The starting design is a 114-residue nanobody that sits against a VOC family protein from Halobacteria, leaning mostly on CDR2. All structures here are computed, and each change in binding is a model's prediction for that variant's interface, with nothing measured.

Target: MDLELSTIDHIGAPTWDAATAATFFERLGVPIVHEETVTEFNIHAVFLDFDGVFLEFLEPTGEGPAKTFLERHGPGFQHLAYRVPDIDAAMAALGGEGVRFQTEDPVTGVGDSRVVFVEEADTAGFQTELVERTAPVGGKE

Starting nanobody, numbered sequentially rather than by an antibody scheme: QVQLVESGGGLVQAEGSLRLSCLVSGDVSFYYYIGWYRQAPGKQREFVARIELLIGTEYADSVRGRFTISKDNSKKTLYLQMGSLQPEDTAVYYCRLSTPGDYWGQGTQVTVSS

In silico complex, binder last:
């Protein structure tokens, strides 16, 4: 299987207080480049830009995987996202190798991205996301 | 218009097996949080099993090891494979989808005779 070379897009980290968590990194010079409430996942996401790789703080706004993670583990790192240029092609190629996904089709993620999560059994229990972006996260103010 | 339609209930002898299905239709995130609940006569509705995105599967203690929850993403169908059934498993079984909405099916009756 040959996939086009890509990079880590972000690490997702549930927290009860994204503003406080983000402030620490802002004091280190790591800019907040995007914030978004995603109703479908019941989260408020805050993206910090580590020179093209993002730290995504996920503050729950209701029931959902971020809240469940926090209730069980406290604040921590939940998933790693791998950026792909063509998520449909990546899913087809990985599917041909027997990899399964938690949804049939990509869903809308932060920044109007297209995302899919790999079945954790296929990654030894890690939560792995594939993400396709048509535009950079963050930008001008 | 989200609809959840359960099927596969019926009468079964103790120690028997049964497979329930829940077909989800409508424009909704099928795989966010979906599961099974049940309600026996005169009792409150209780959790049985669920699949939650980024969490995995979970079971009530009373069914762990006997029931298996699964889904087929392409068919938008949730399943509950019930084995080693006992009379106390007699109940109406409901499918639930919990996302920014809370949706329930009509229920399917499971009756386990001794």
């Amino acid at each position: 299987m040959d996939l086009e070379l890509s990079t880590i897009d972000h690490i997702g980290a549930p927290t009860w207080d994204a503003a406080t968590a983000a402030t620490f990194f802002e004091r280190l010079g790591v800019p907040i480049v995007h914030e978004e409430t995603v109703t479908e996942f019941n989260i408020h996401a805050v993206f910090l830009d580590f020179d093209g790789v993002f730290l995504e703080f996920l503050e729950p706004t209701g029931e959902g995987p971020a809240k469940t993670f926090l209730e069980r583990h406290g604040p921590g790192f939940q998933h790693l996202a791998y950026r792909v240029p063509d998520i449909d092609a990546a899913m087809a190629a990985l599917g041909g190798e027997g990899v399964r996904f938690q949804t049939e089709d990509p869903v809308t993620g932060v920044g109007d991205s297209r995302v899919v999560f790999v079945e954790e059994a296929d990654t030894a229990g890690f939560q792995t996301e594939l993400v396709e972006r048509t535009a950079p996260v963050g930008g001008k103010e | 218009q989200v609809q959840l339609v359960e099927s596969g209930g019926g009468l079964v002898q103790a120690e028997g097996s049964l497979r329930l299905s829940c077909l989800v239709s409508g424009d909704v995130s099928f795989y966010y949080y979906i599961g099974w609940y049940r309600q026996a006569p005169g009792k409150q509705r209780e959790f049985v099993a669920r699949i939650e995105l980024l969490i995995g599967t979970e079971y009530a203690d009373s069914v762990r090891g006997r029931f298996t929850i699964s889904k087929d993403n392409s068919k938008k169908t949730l399943y509950l494979q019930m084995g080693s059934l006992q009379p106390e498993d007699t109940a109406v079984y409901y499918c639930r989808l919990s996302t920014p909405g809370d949706y329930w099916g009509q229920g399917t009756q499971v009756t386990v005779s001794s």

In CDR2, L53 and L54 rest on a largely hydrophobic target patch that includes F41, P65 and F117. Nearby, the binder's E52 hydrogen-bonds to target T68, and its E58 pairs with target R72. From CDR1, Y31 touches the target's T103 and Y32 covers its F41, G64 and P65. This design is our first reference, the best so far, on which each round builds and against which it is judged.

## Round 1: CDR1, CDR2 and CDR3

Y32R+L53T+P100S is predicted to be damaging. The model cannot place this variant confidently. Y32 and L53 both lay against target F41, while P100 had no stable partner, so lost hydrophobic packing is a plausible cause, though the substitutions cannot be separated.

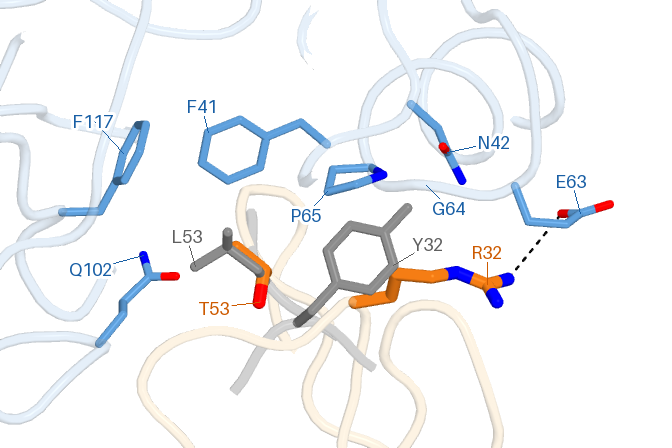
Y32R and L53T near target F41, P65 and F117, with old side chains gray, new ones orange and target residues blue. Here and below, any dashes link polar atoms that lie close in one sampled model; the text counts only contacts that most of the models share.

## Round 2: position 32

With Y32L, the nanobody is expected to be a much stronger binder. Leucine keeps the packing on target F41 and P65 but gives up G64 and the hydrogen bond to the E63 backbone. Binder Y31 leaves T103, while F30 now engages E40, F41 and V107. The smaller side chain probably lets CDR1 settle more snugly. This becomes the reference.

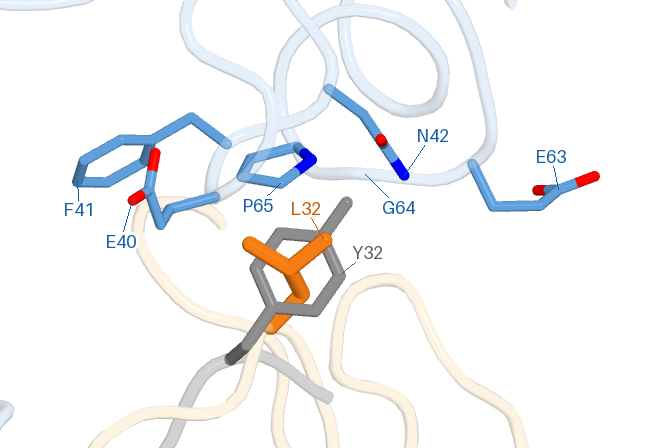
Y32L beside target F41, E63, G64 and P65.

## Round 3: position 33

Y33F is predicted to be advantageous and is carried forward. The tyrosine had no consistent contact, whereas phenylalanine lies against target E63. Binder R50 trades its proximity to the like-charged R72 for a salt bridge with E63 and a hydrogen bond to T68, and L32 reaches N42. Some contacts with target Q78 and Q102 lapse. Removing the hydroxyl may help mainly by letting the neighbours rearrange.

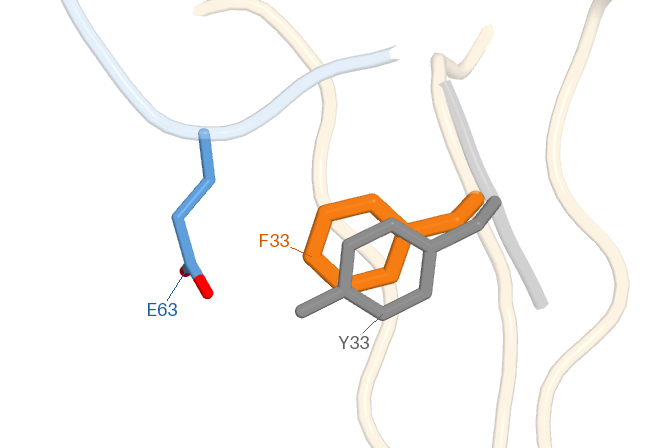
Y33F next to target E63.

## Round 4: position 30

F30G is expected to give a weaker binder. The ring spanned target E40, F41, T103 and V107, and glycine only grazes the last two. That surface seems to need a substantial side chain over it.

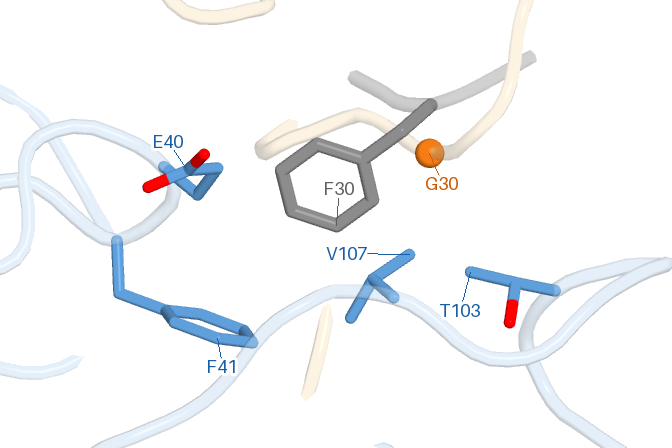
F30G with target E40, F41, T103 and V107.

## Round 5: position 32

The prediction for L32D is severely damaging. Leucine's packing on target F41, N42 and P65 gives way to no reliable pose. Aspartate is similar in size, so the likely trouble is a charge forced against nonpolar rings.

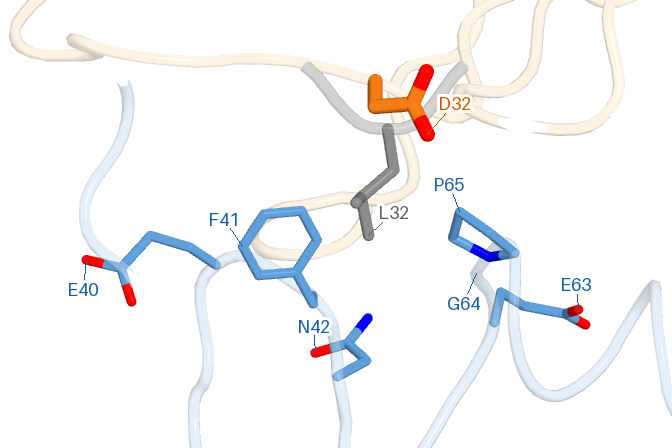
L32D among target F41, N42 and P65.

## Round 6: position 57

T57D is predicted to be tolerated, with essentially no change. Neither threonine nor aspartate holds a contact with the target from this CDR2 position, and the reference stays as it is.

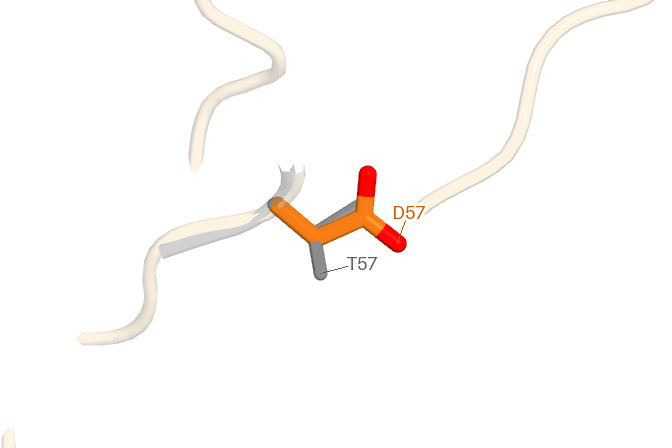
T57D, with no target residue close enough to draw.

## Round 7: CDR2 and CDR3

E52A+E58D+P100L is expected to be a far weaker binder, and its placement is uncertain. Alanine cannot make E52's hydrogen bond to target T68, aspartate has less reach toward R72, and leucine replaces a proline that rested on E40. Any of these could contribute.

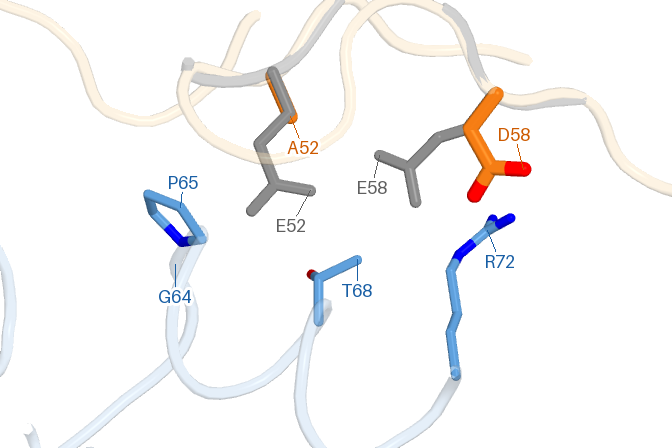
E52A and E58D laid onto the earlier design's pose, near target P65, T68 and R72.

## Round 8: CDR2 and CDR3

Together, T57D+S98L+P100K are predicted to be advantageous, and all three enter the reference. L98 lies against target E63, where serine had no steady contact. K100 keeps proline's packing on E40 and adds a salt bridge, a natural fit for this acidic loop. In exchange, binder R50 loses its bridge to E63, and binder D102 comes close to that same carboxylate. D57 only brushes R72 and made no difference alone, so the gain probably comes from the CDR3 pair.

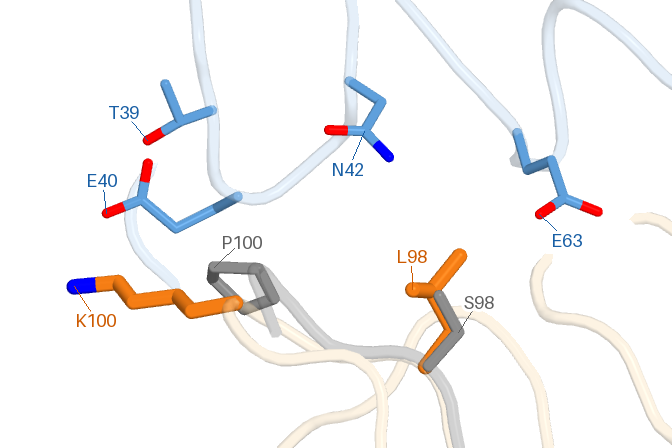
P100K and S98L facing target E40, N42 and E63.

## Round 9: position 54

L54G is predicted to be highly damaging. Leucine sat among target P65, F117 and Q127, and its backbone hydrogen-bonded to Q102 and Q127. Glycine still makes backbone bonds, now to Q78 and Q102, but the packing is gone, and binder L32 loses N42. Backbone bonds apparently cannot make up for an empty site.

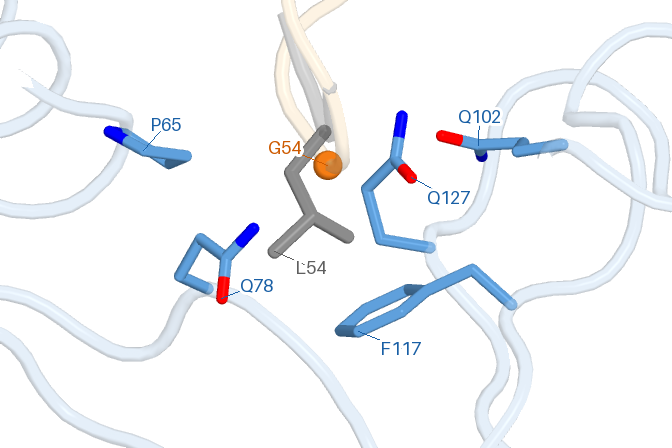
L54G surrounded by target P65, Q78, Q102, F117 and Q127.

## Round 10: position 52

A much weaker binder is expected from E52H. Glutamate both packed against and hydrogen-bonded to target T68, and with histidine the model finds no convincing pose. A rigid ring may be unable to reproduce that fit against the helix.

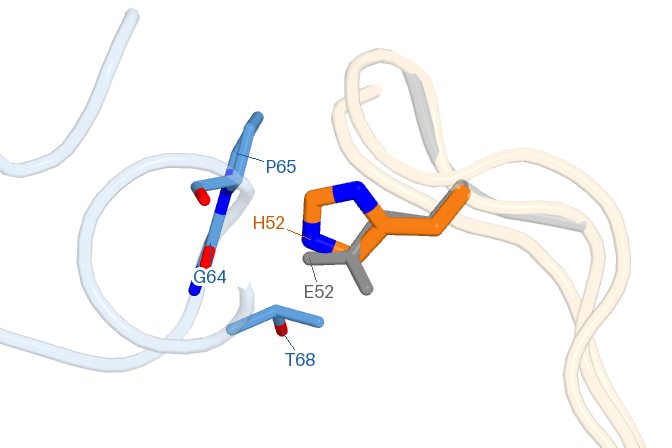
E52H laid onto the earlier design's pose, beside target G64, P65 and T68.

## Round 11: position 53

L53E is predicted to do heavy damage. Leucine pressed on target F41, Q102 and F117; glutamate merely skims these and their neighbours, and binder F30 loses T103. As at position 32, a carboxylate seems ill suited to an aromatic surface.

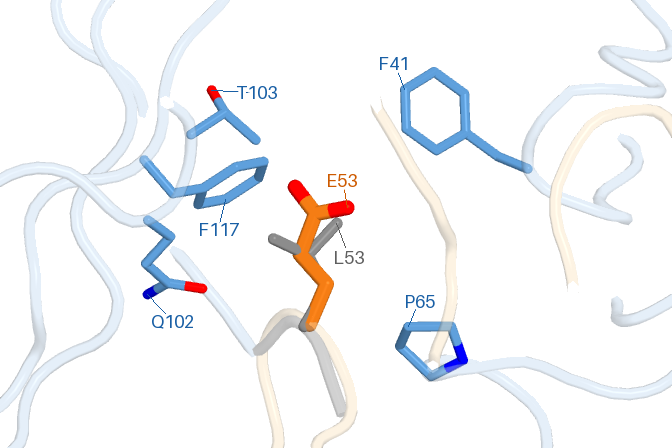
L53E near target F41, Q102 and F117.

## Round 12: CDR1, CDR2 and CDR3

For L32F+L54I+L98P, the expectation is a far weaker binder. The pose shifts. F32 touches target F41 and V107 but leaves N42 and P65, I54 swaps P65 for Q78, and binder F30 loses E40, F41 and T103. P98 stays on E63 and gains a backbone hydrogen bond to N42, and T99 reaches E40. These gains apparently fail to offset the disturbed hydrophobic packing, though no single substitution can be blamed.

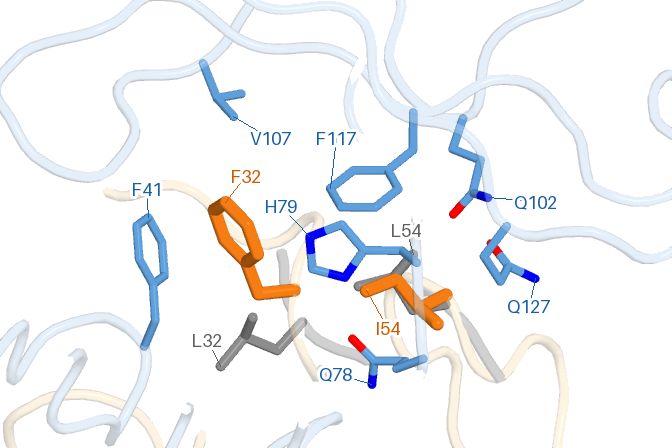
L54I and L32F with target F41, Q78, V107, F117 and Q127.

## Round 13: position 54

L54F is predicted to be damaging. The ring keeps leucine's partners and backbone bonds and adds target Q78, while binder I55 loses F69. The contacts alone hardly explain the result; extra bulk may nudge the loop out of place.

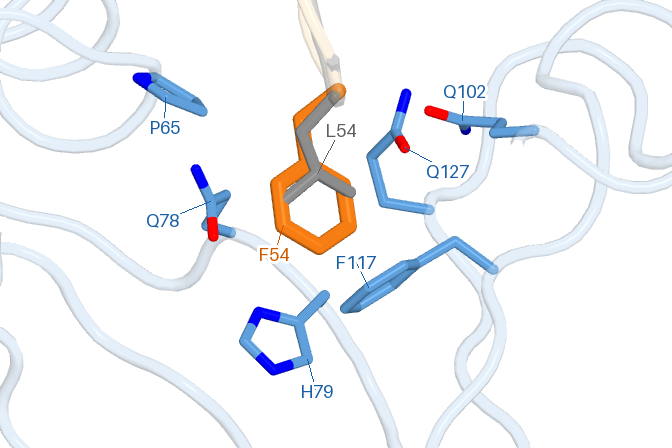
L54F among target P65, Q78, F117 and Q127.

## Round 14: CDR1 and CDR2

The F30Y+R50K+I55T variant is expected to be a weaker binder. Y30 gains a hydrogen bond to the target's E40 backbone but loses F41 and T103. K50 barely reaches T68, to which arginine was hydrogen-bonded. T55 keeps T68 but drops P65 and F69, and binder L53 loses F117. Packing thins in several places, so the cost may be shared.

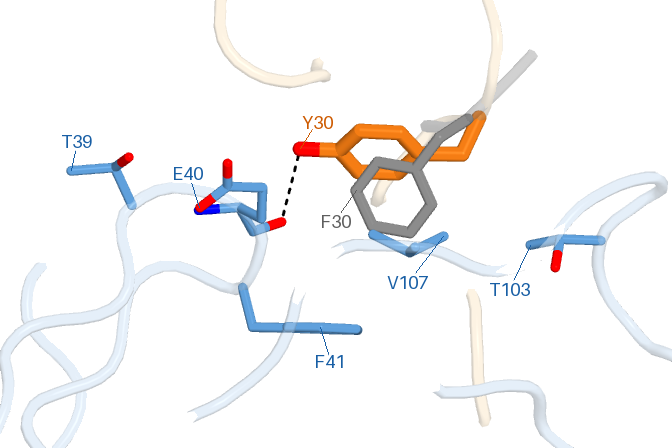
F30Y with target E40, F41, T103 and V107.

## Round 15: position 96

R96H is predicted to be damaging. In the reference, this CDR3 arginine forms a salt bridge with target E63. Histidine, shorter and mostly neutral, makes no lasting contact. Binder D102 no longer sits close to E63, but that relief seems too small to pay for the bridge.

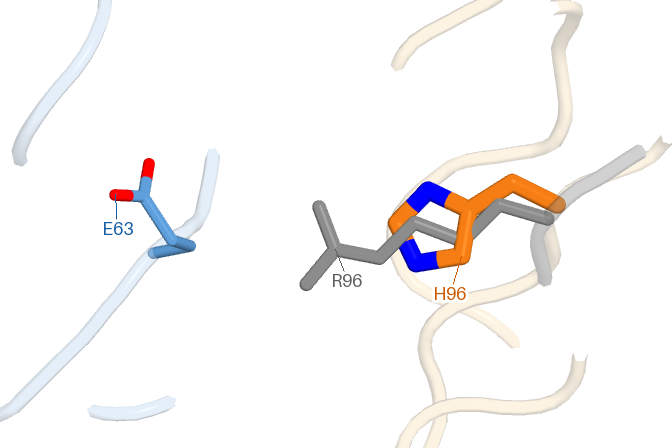
R96H near target E63.

## Round 16: CDR1 and CDR2

F33Y+R50N+I55P is expected to be a much weaker binder, with no dependable pose. It undoes the Y33F gain beside target E63, shortens the side chain that bonded to T68, and puts proline where isoleucine covered P65, T68 and F69. Their separate effects are unknown.

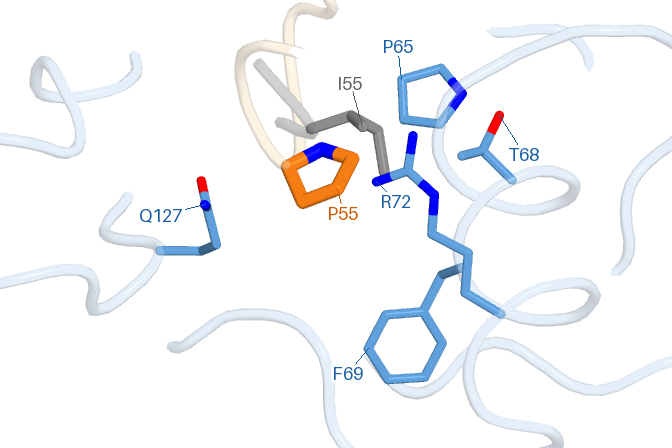
I55P beside target P65, T68 and F69.

## The resulting design

The best design overall is that of round 8, Y32L+Y33F+T57D+S98L+P100K relative to the start. It has a confidently modelled interface and is expected to be a much stronger binder than the starting nanobody.

Final sequence: QVQLVESGGGLVQAEGSLRLSCLVSGDVSFYLFIGWYRQAPGKQREFVARIELLIGDEYADSVRGRFTISKDNSKKTLYLQMGSLQPEDTAVYYCRLLTKGDYWGQGTQVTVSS

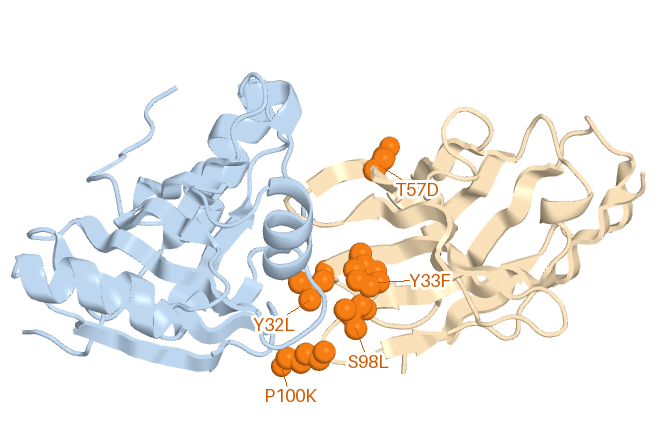
The final complex, with the target pale blue, the binder pale orange and the side chains that differ from the start as orange spheres.

## What this target wants

The predictions favor well-fitted hydrophobic side chains over the target's F41, P65, V107 and F117: phenylalanine at binder position 30 and leucines at 32, 53 and 54. Size matters, since leucine beats tyrosine at 32, and both glycine and phenylalanine at 54.

Around that patch, they favor F33 and R96 against target E63, and E52 against T68. L98 on E63 and K100 on E40 help as part of a combination. R50, I55 and E58 hold the target's helical face from P65 to R72 and look worth keeping, though none was varied alone. Position 57 accepts threonine or aspartate.

The changes to avoid, by these predictions, are acidic residues at 32 or 53, glycine at 30 or 54, and histidine in place of E52 or R96.